Researcher: The target is a bacterial ParB/Sulfiredoxin domain-containing protein.

Target sequence: MKTSTKKNNQTKDSIWMKEPEDHDFPAAQDYLELLFEPDEAKKMVEKLKTAPTITKKSKDILRASKLALLPETNIHVKENLKKVQKNKKLSPILLVRGQHELIIADGYHRLCCSYYLTEDLEVPCRLI

Starting binder: GPTSAEILAEHLPVRARVGELLMQITAGERGGMPEAELDALKAEFQEKMTLRVALLEQRERALEAERAAQ

Computed backbone of the complex, before any changes:
Amino acid sequence: MKTSTKKNNQTKDSIWMKEPEDHDFPAAQDYLELLFEPDEAKKMVEKLKTAPTITKKSKDILRASKLALLPETNIHVKENLKKVQKNKKLSPILLVRGQHELIIADGYHRLCCSYYLTEDLEVPCRLI
Amino acid sequence: GPTSAEILAEHLPVRARVGELLMQITAGERGGMPEAELDALKAEFQEKMTLRVALLEQRERALEAERAAQ
């Protein structure tokens, strides 16, 4: 008998993947290389690959990063809202502690999307 | 058709309901809510998300039309 039938999309999965996608790490490295030397950025990405996935509120991440909340109509934020509408999952946010502010190494648009769903939403992230 | 302000007035309660549903679904998943009850919340969440995206795009068009008229 077939026992692997997926029920409709209401399983225990929320709107988030539990793990980053493989391509998120090269994207984070590209961004971190604007802020750090390449060898240092590479070490940060290796730490992100092994860091535990934790949760933080999207509004707290935005405030700590001092980045603006992008408008809901931003093309990439809207794309993420459409992913949630289509029951497609978003990958966790990759974060690096900077000296004075939190660095969003990957996932800024996904973070803004989550804020628009509810500002108190806890989002999965990796923080080093 | 409706103005961007009128569309926003419709969009805001839908946005609030989406957030409320998401918080209820998240708490229900962690607290072991019966699956049938959880399924009903998830179905409404998808319905409201569809409406929310449609209203967002409708408001964008209204704003563009309003800017073009000025």

Modeller: The structures are computed rather than measured, so every effect on binding is a prediction.

Researcher: Can you tell me whether the binder swaps L22Y/E29K/L38A improve or worsen binding?

Modeller: They greatly worsen predicted binding. In binder helix 1, Leu22 nestles against target Ile15, Leu117 and Leu121; the bulkier tyrosine loses Leu117, suggesting a poorer fit. Binder Lys29 gains contact with target Asp13, while position 38 has no lasting contact either way.

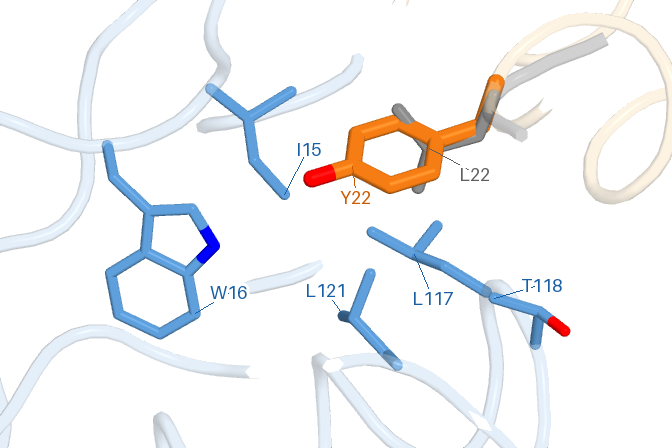
L22Y near target Ile15, Leu117 and Leu121, with the old side chain gray, the new one orange and target residues blue. Here and below, any dashes link polar atoms that lie close in one sampled model; some don't hold up in repeat predictions, and the text doesn't count them.

Researcher: Assess whether M23P/F45Y/T50K damages binding.

Modeller: It does; modelled binding suffers badly. Binder Pro23 still meets target Thr118, but proline may disrupt helix 1. In binder helix 2, Tyr45 only grazes target Ile15 and Val84, a greasy patch that Phe45 covered. Position 50 stays marginal.

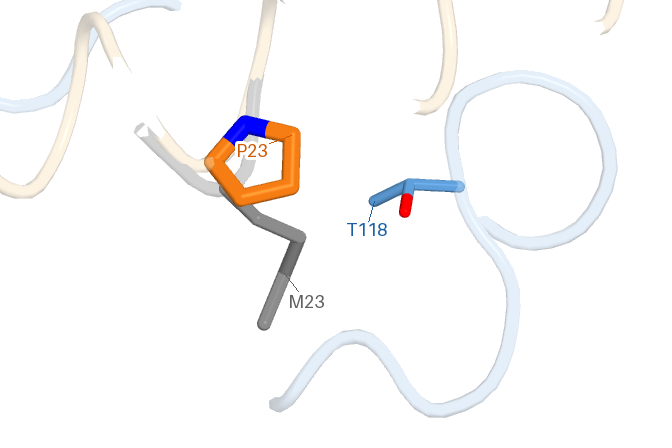
M23P beside target Thr118.

Researcher: Is the binder worse after H11R/F45L/E57L than the current lead?

Modeller: Yes, it is predicted to bind far worse. Binder Leu45 loses target Ile15 and Val84, and uncharged Leu57 gives up a salt bridge to target Lys82. Binder Arg11 pairs with target Glu72, but binder Arg15 loses that same pairing, so one bridge merely replaces another.

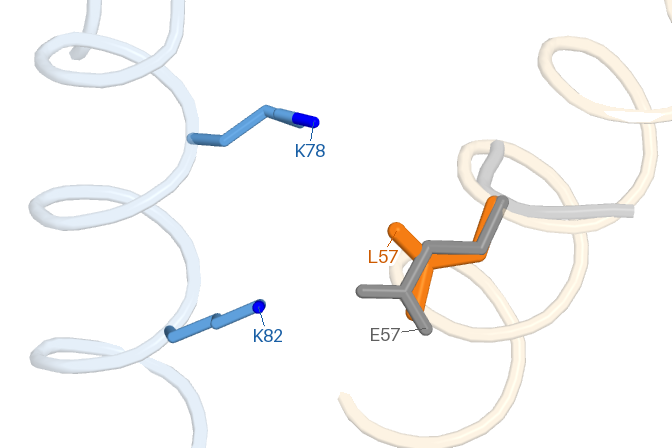
E57L near target Lys78 and Lys82.

Researcher: Does R30N/M49F reduce the binder's affinity?

Modeller: Yes, it sharply reduces predicted affinity, and the mutant has no reliable placement on the target. Binder Arg30 was peripheral, whereas Met49 fitted among target Leu81, Val84, Gln85 and Leu117. A rigid ring may not fit where flexible methionine does.

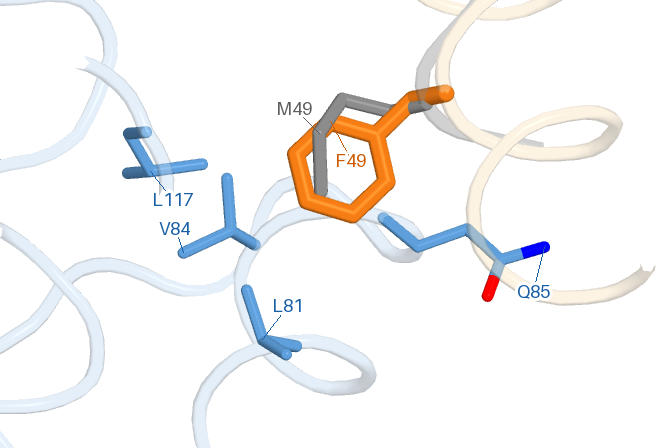
M49F among target Leu81, Val84, Gln85 and Leu117.

Researcher: Does R30N/R52Y/V53M improve or worsen binding?

Modeller: It improves predicted binding and becomes the current lead. Binder Arg52 had a salt bridge to target Glu72; Tyr52 hydrogen-bonds there instead and also lies against target Leu81. Binder Met53 keeps valine's contacts with target Lys82 and Gln85 and reaches Leu81 too. Covering that leucine plausibly helps, though no swap is isolated. Binder Asn30 stays peripheral, and its presence here points to M49F as the previous mutant's problem.

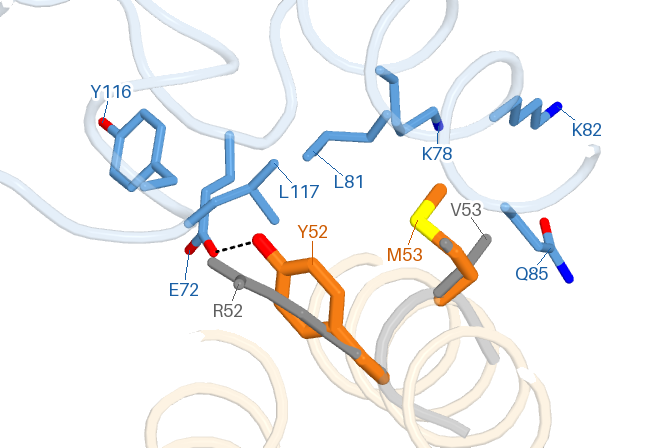
R52Y/V53M near target Glu72, Leu81, Lys82 and Gln85.

Researcher: Assess whether Y52F/L56I/E60R damages binding.

Modeller: It does; computed binding suffers heavily. Lacking the hydroxyl, binder Phe52 cannot hydrogen-bond to target Glu72, which also loses its links to binder His11 and Arg15. Binder Ile56 shifts from target Lys78 to Thr73. The charge reversal at 60 removes a salt bridge to Lys78, although binder Glu57 picks one up.

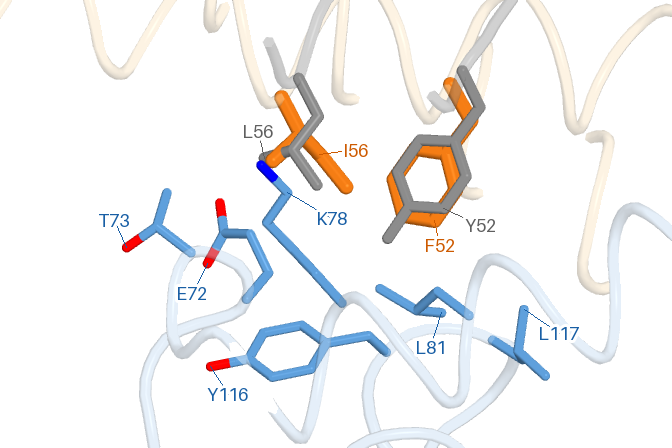
Y52F/L56I near target Glu72, Thr73, Lys78 and Leu81.

Researcher: Is Q46Y/T50D a worse binder than the current lead?

Modeller: No, it is predicted to bind better, and both swaps carry forward. Binder Tyr46 retains glutamine's hydrogen bond to target Asn87 and adds packing against Asn87 and Gln85. Binder Asp50 hydrogen-bonds to that Gln85, which threonine hardly reached. Either or both may help by engaging these amide side chains.

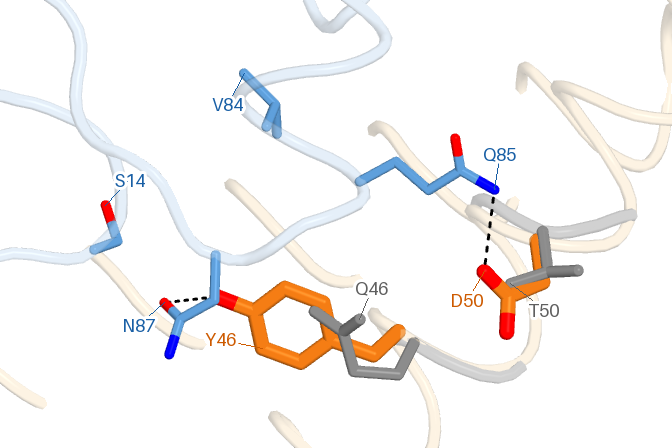
Q46Y/T50D beside target Gln85 and Asn87.

Researcher: Does M53D/L56S reduce affinity?

Modeller: Yes, expected affinity falls steeply, with no dependable bound arrangement. Binder Met53 covered target Leu81, Lys82 and Gln85, while binder Leu56 lay against target Glu72 and Lys78. Short polar replacements probably forfeit that packing; even charged target residues have carbon stems that suit greasy neighbours.

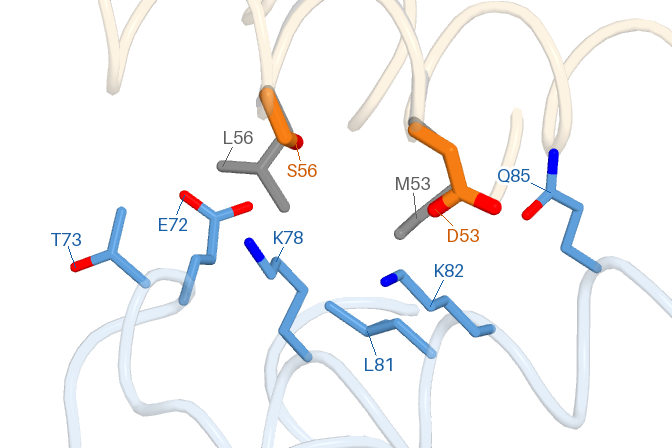
M53D/L56S laid onto the earlier design's pose, near target Glu72, Lys78, Leu81 and Lys82.

Researcher: Can you tell me whether G19S/L22V improves or worsens binding?

Modeller: Neither; the prediction looks neutral, so the current lead stays. Binder Ser19 only skims the target. The smaller Val22 trades target Ile15, Leu117 and Leu121 for Thr118. The contacts don't explain why losing that packing costs so little.

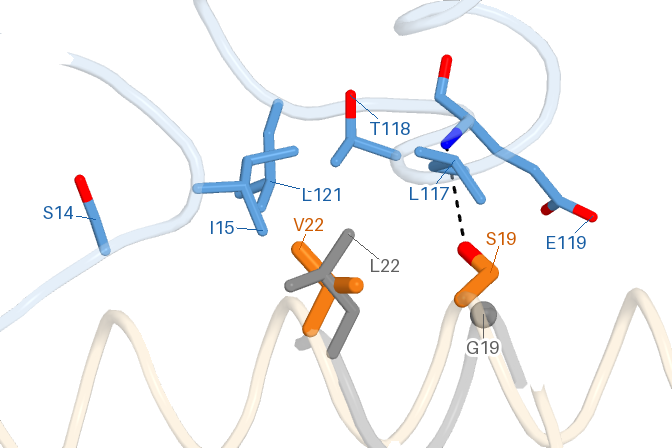
G19S/L22V near target Ile15, Leu117, Thr118 and Leu121.

Researcher: Assess whether R15E/M49S/D50E damages binding.

Modeller: It does; predicted binding suffers severely, and the mutant's placement is uncertain. Binder Arg15 paired with target Glu72, which a glutamate would likely repel. Serine probably cannot replace binder Met49 against target Val84, Gln85 and Leu117. Lengthening binder Asp50 could also disturb its hydrogen bond.

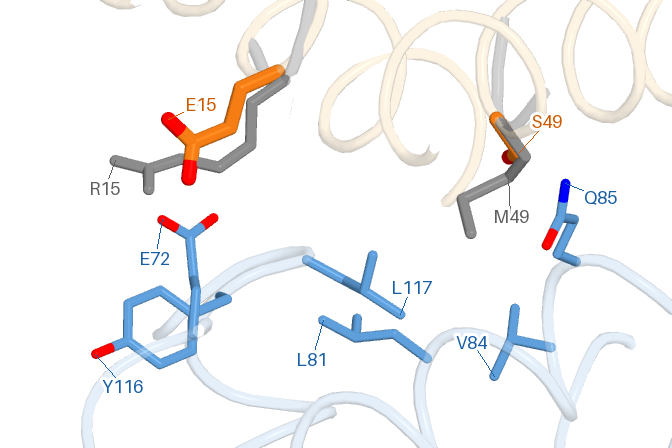
R15E/M49S laid onto the earlier design's pose, near target Glu72, Val84, Gln85 and Leu117.

Researcher: Is the binder worse after V18N/E29R than the current lead?

Modeller: No, modelled binding is about the same, and neither swap is kept. Binder position 18 only brushes target Leu117 either way. Binder Arg29 turns a contact with target Asp13 into a salt bridge but sits near target Lys12, so attraction and repulsion may cancel.

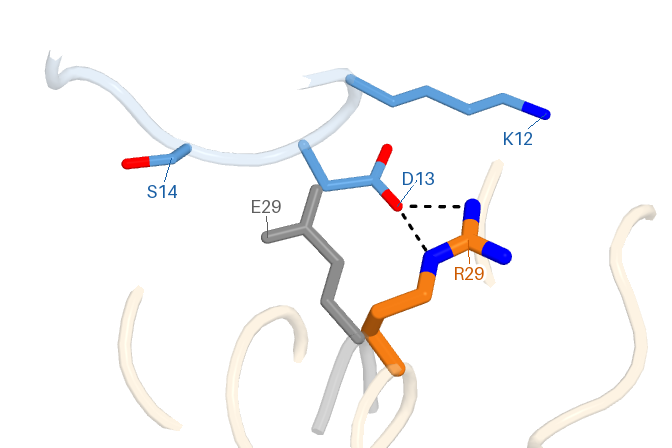
E29R beside target Lys12, Asp13 and Ser14.

Researcher: Does R15L/L22F reduce affinity?

Modeller: Yes, it greatly reduces predicted affinity. Binder Leu15 loses arginine's salt bridge to target Glu72 and most of its contact with target Tyr116. Binder Phe22 keeps target Ile15 and Leu121 but drops Leu117. Since valine at 22 was tolerated, I suspect the lost arginine, though the ring may also cost something.

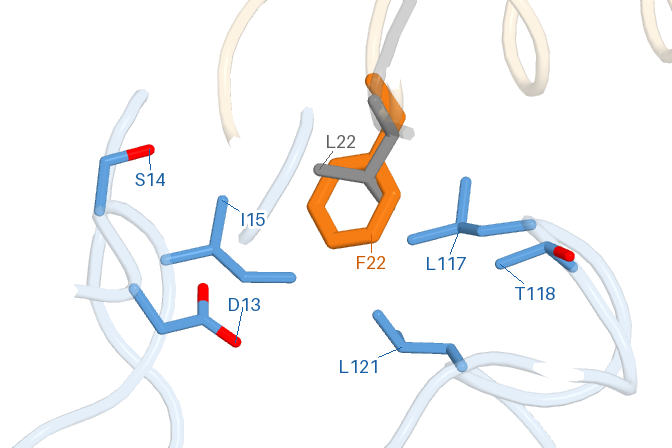
L22F near target Ile15, Leu117 and Leu121.

Researcher: Does H11E/M23R improve or worsen binding?

Modeller: It improves computed binding and becomes the current lead. Where binder Met23 simply rested on target Thr118, Arg23 hydrogen-bonds to it and reaches target Leu121. Binder Glu11 replaces histidine's hydrogen bond to target Glu72 with a seemingly unfavourable pairing of like charges. The long, polar arginine is the likelier contributor, but it isn't tested alone.

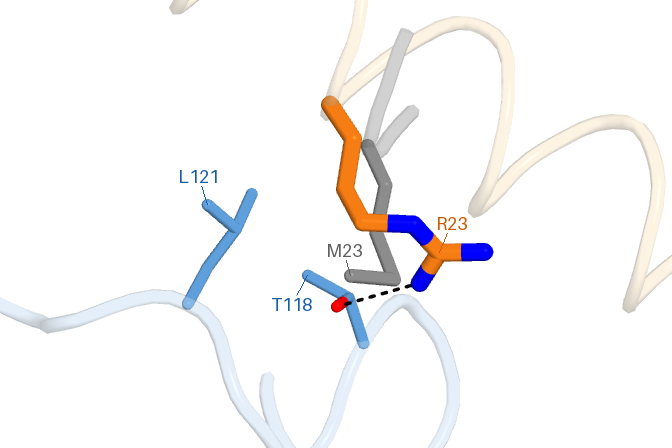
M23R beside target Thr118 and Leu121.

Researcher: Assess whether L22F/E29S/Y46Q damages binding.

Modeller: It does; predicted binding suffers despite several new contacts. Binder Phe22 adds target Ser14 and Thr118, and binder Ser29 hydrogen-bonds to target Asp13. However, binder Gln46, while still hydrogen-bonding, lacks tyrosine's packing against target Gln85 and Asn87, and binder Phe45 leaves target Val84. Those losses may outweigh the gains.

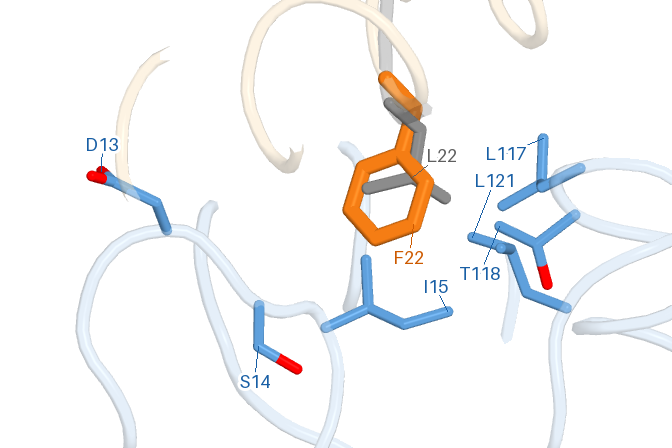
L22F near target Ser14, Ile15, Thr118 and Leu121.

Researcher: Is T26E/L56R a worse binder than the current lead?

Modeller: Yes, it is expected to bind far worse. Binder Glu26 brings negative charge close to target Asp13. Binder Arg56 replaces leucine's packing with a salt bridge to target Glu72, while binder Arg15 loses its bridge and Tyr52 its contacts there. The newcomer seems to displace established partners.

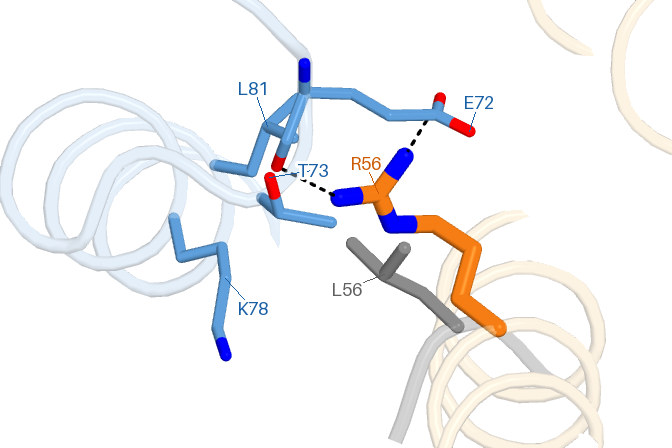
L56R near target Glu72, Thr73 and Lys78.

Researcher: Does E29L/M53R/E57M reduce affinity?

Modeller: Yes, predicted affinity drops sharply, and no trustworthy complex emerges. Binder Arg53 would put positive charge where methionine lay against target Leu81 and Lys82, while binder Met57 removes a negative charge near target Lys78 and Lys82. Repulsion is plausible. Binder Leu29 also removes an acid beside target Lys12.

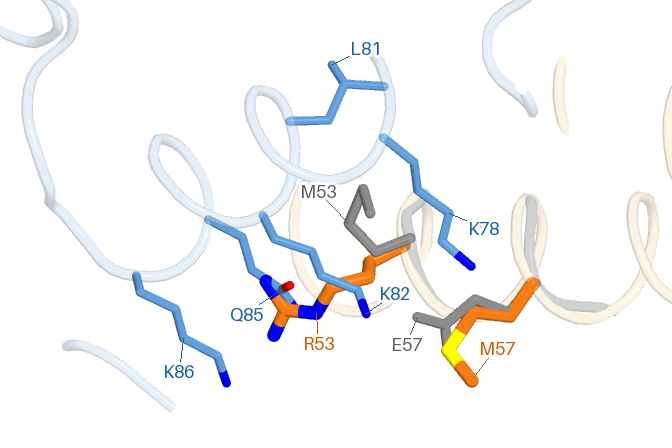
M53R/E57M laid onto the earlier design's pose, near target Lys78, Leu81 and Lys82.

Researcher: Which design is best overall?

Modeller: The one carrying H11E/M23R/R30N/Q46Y/T50D/R52Y/V53M. It is predicted to bind far better than the start, with a confidently modelled interface.

Final binder: GPTSAEILAEELPVRARVGELLRQITAGENGGMPEAELDALKAEFYEKMDLYMALLEQRERALEAERAAQ

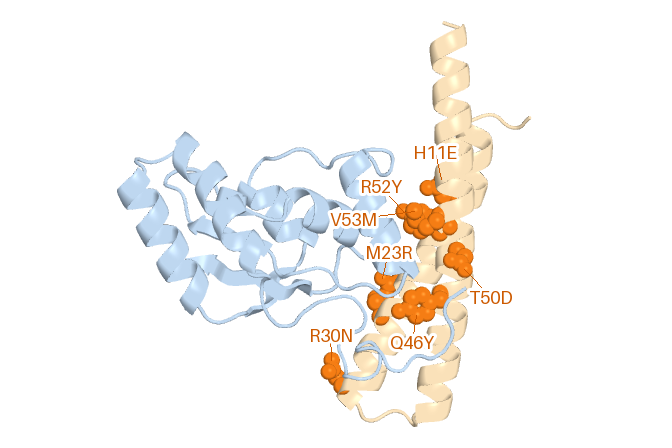
The whole final complex, with the target pale blue, the binder pale orange and side chains that differ from the start as orange spheres.

Researcher: What does this target want from a binder?

Modeller: The swaps come in groups, so individual roles are inferred. On binder helix 2, the predictions favour a hydrophobic strip of Phe45, Met49, Met53 and Leu56 along the target helix from Lys78 to Gln85. Beside it, they favour tyrosines that both pack and hydrogen-bond: binder Tyr46 at target Asn87 and binder Tyr52 at target Glu72. Acids suit binder positions 50 and 60, facing target Gln85 and Lys78. On helix 1, arginine suits position 15, at target Glu72, and position 23, at target Thr118 and Leu121. Binder positions 18, 19, 29 and 30 look more forgiving.

The predictions disfavour mutants with proline within helix 1, aromatic rings at binder positions 22 or 49, or short polar or charged residues in the hydrophobic strip. They also argue against adding positive charge near target Lys78 and Lys82, or new arginines that compete with binder Arg15 for target Glu72.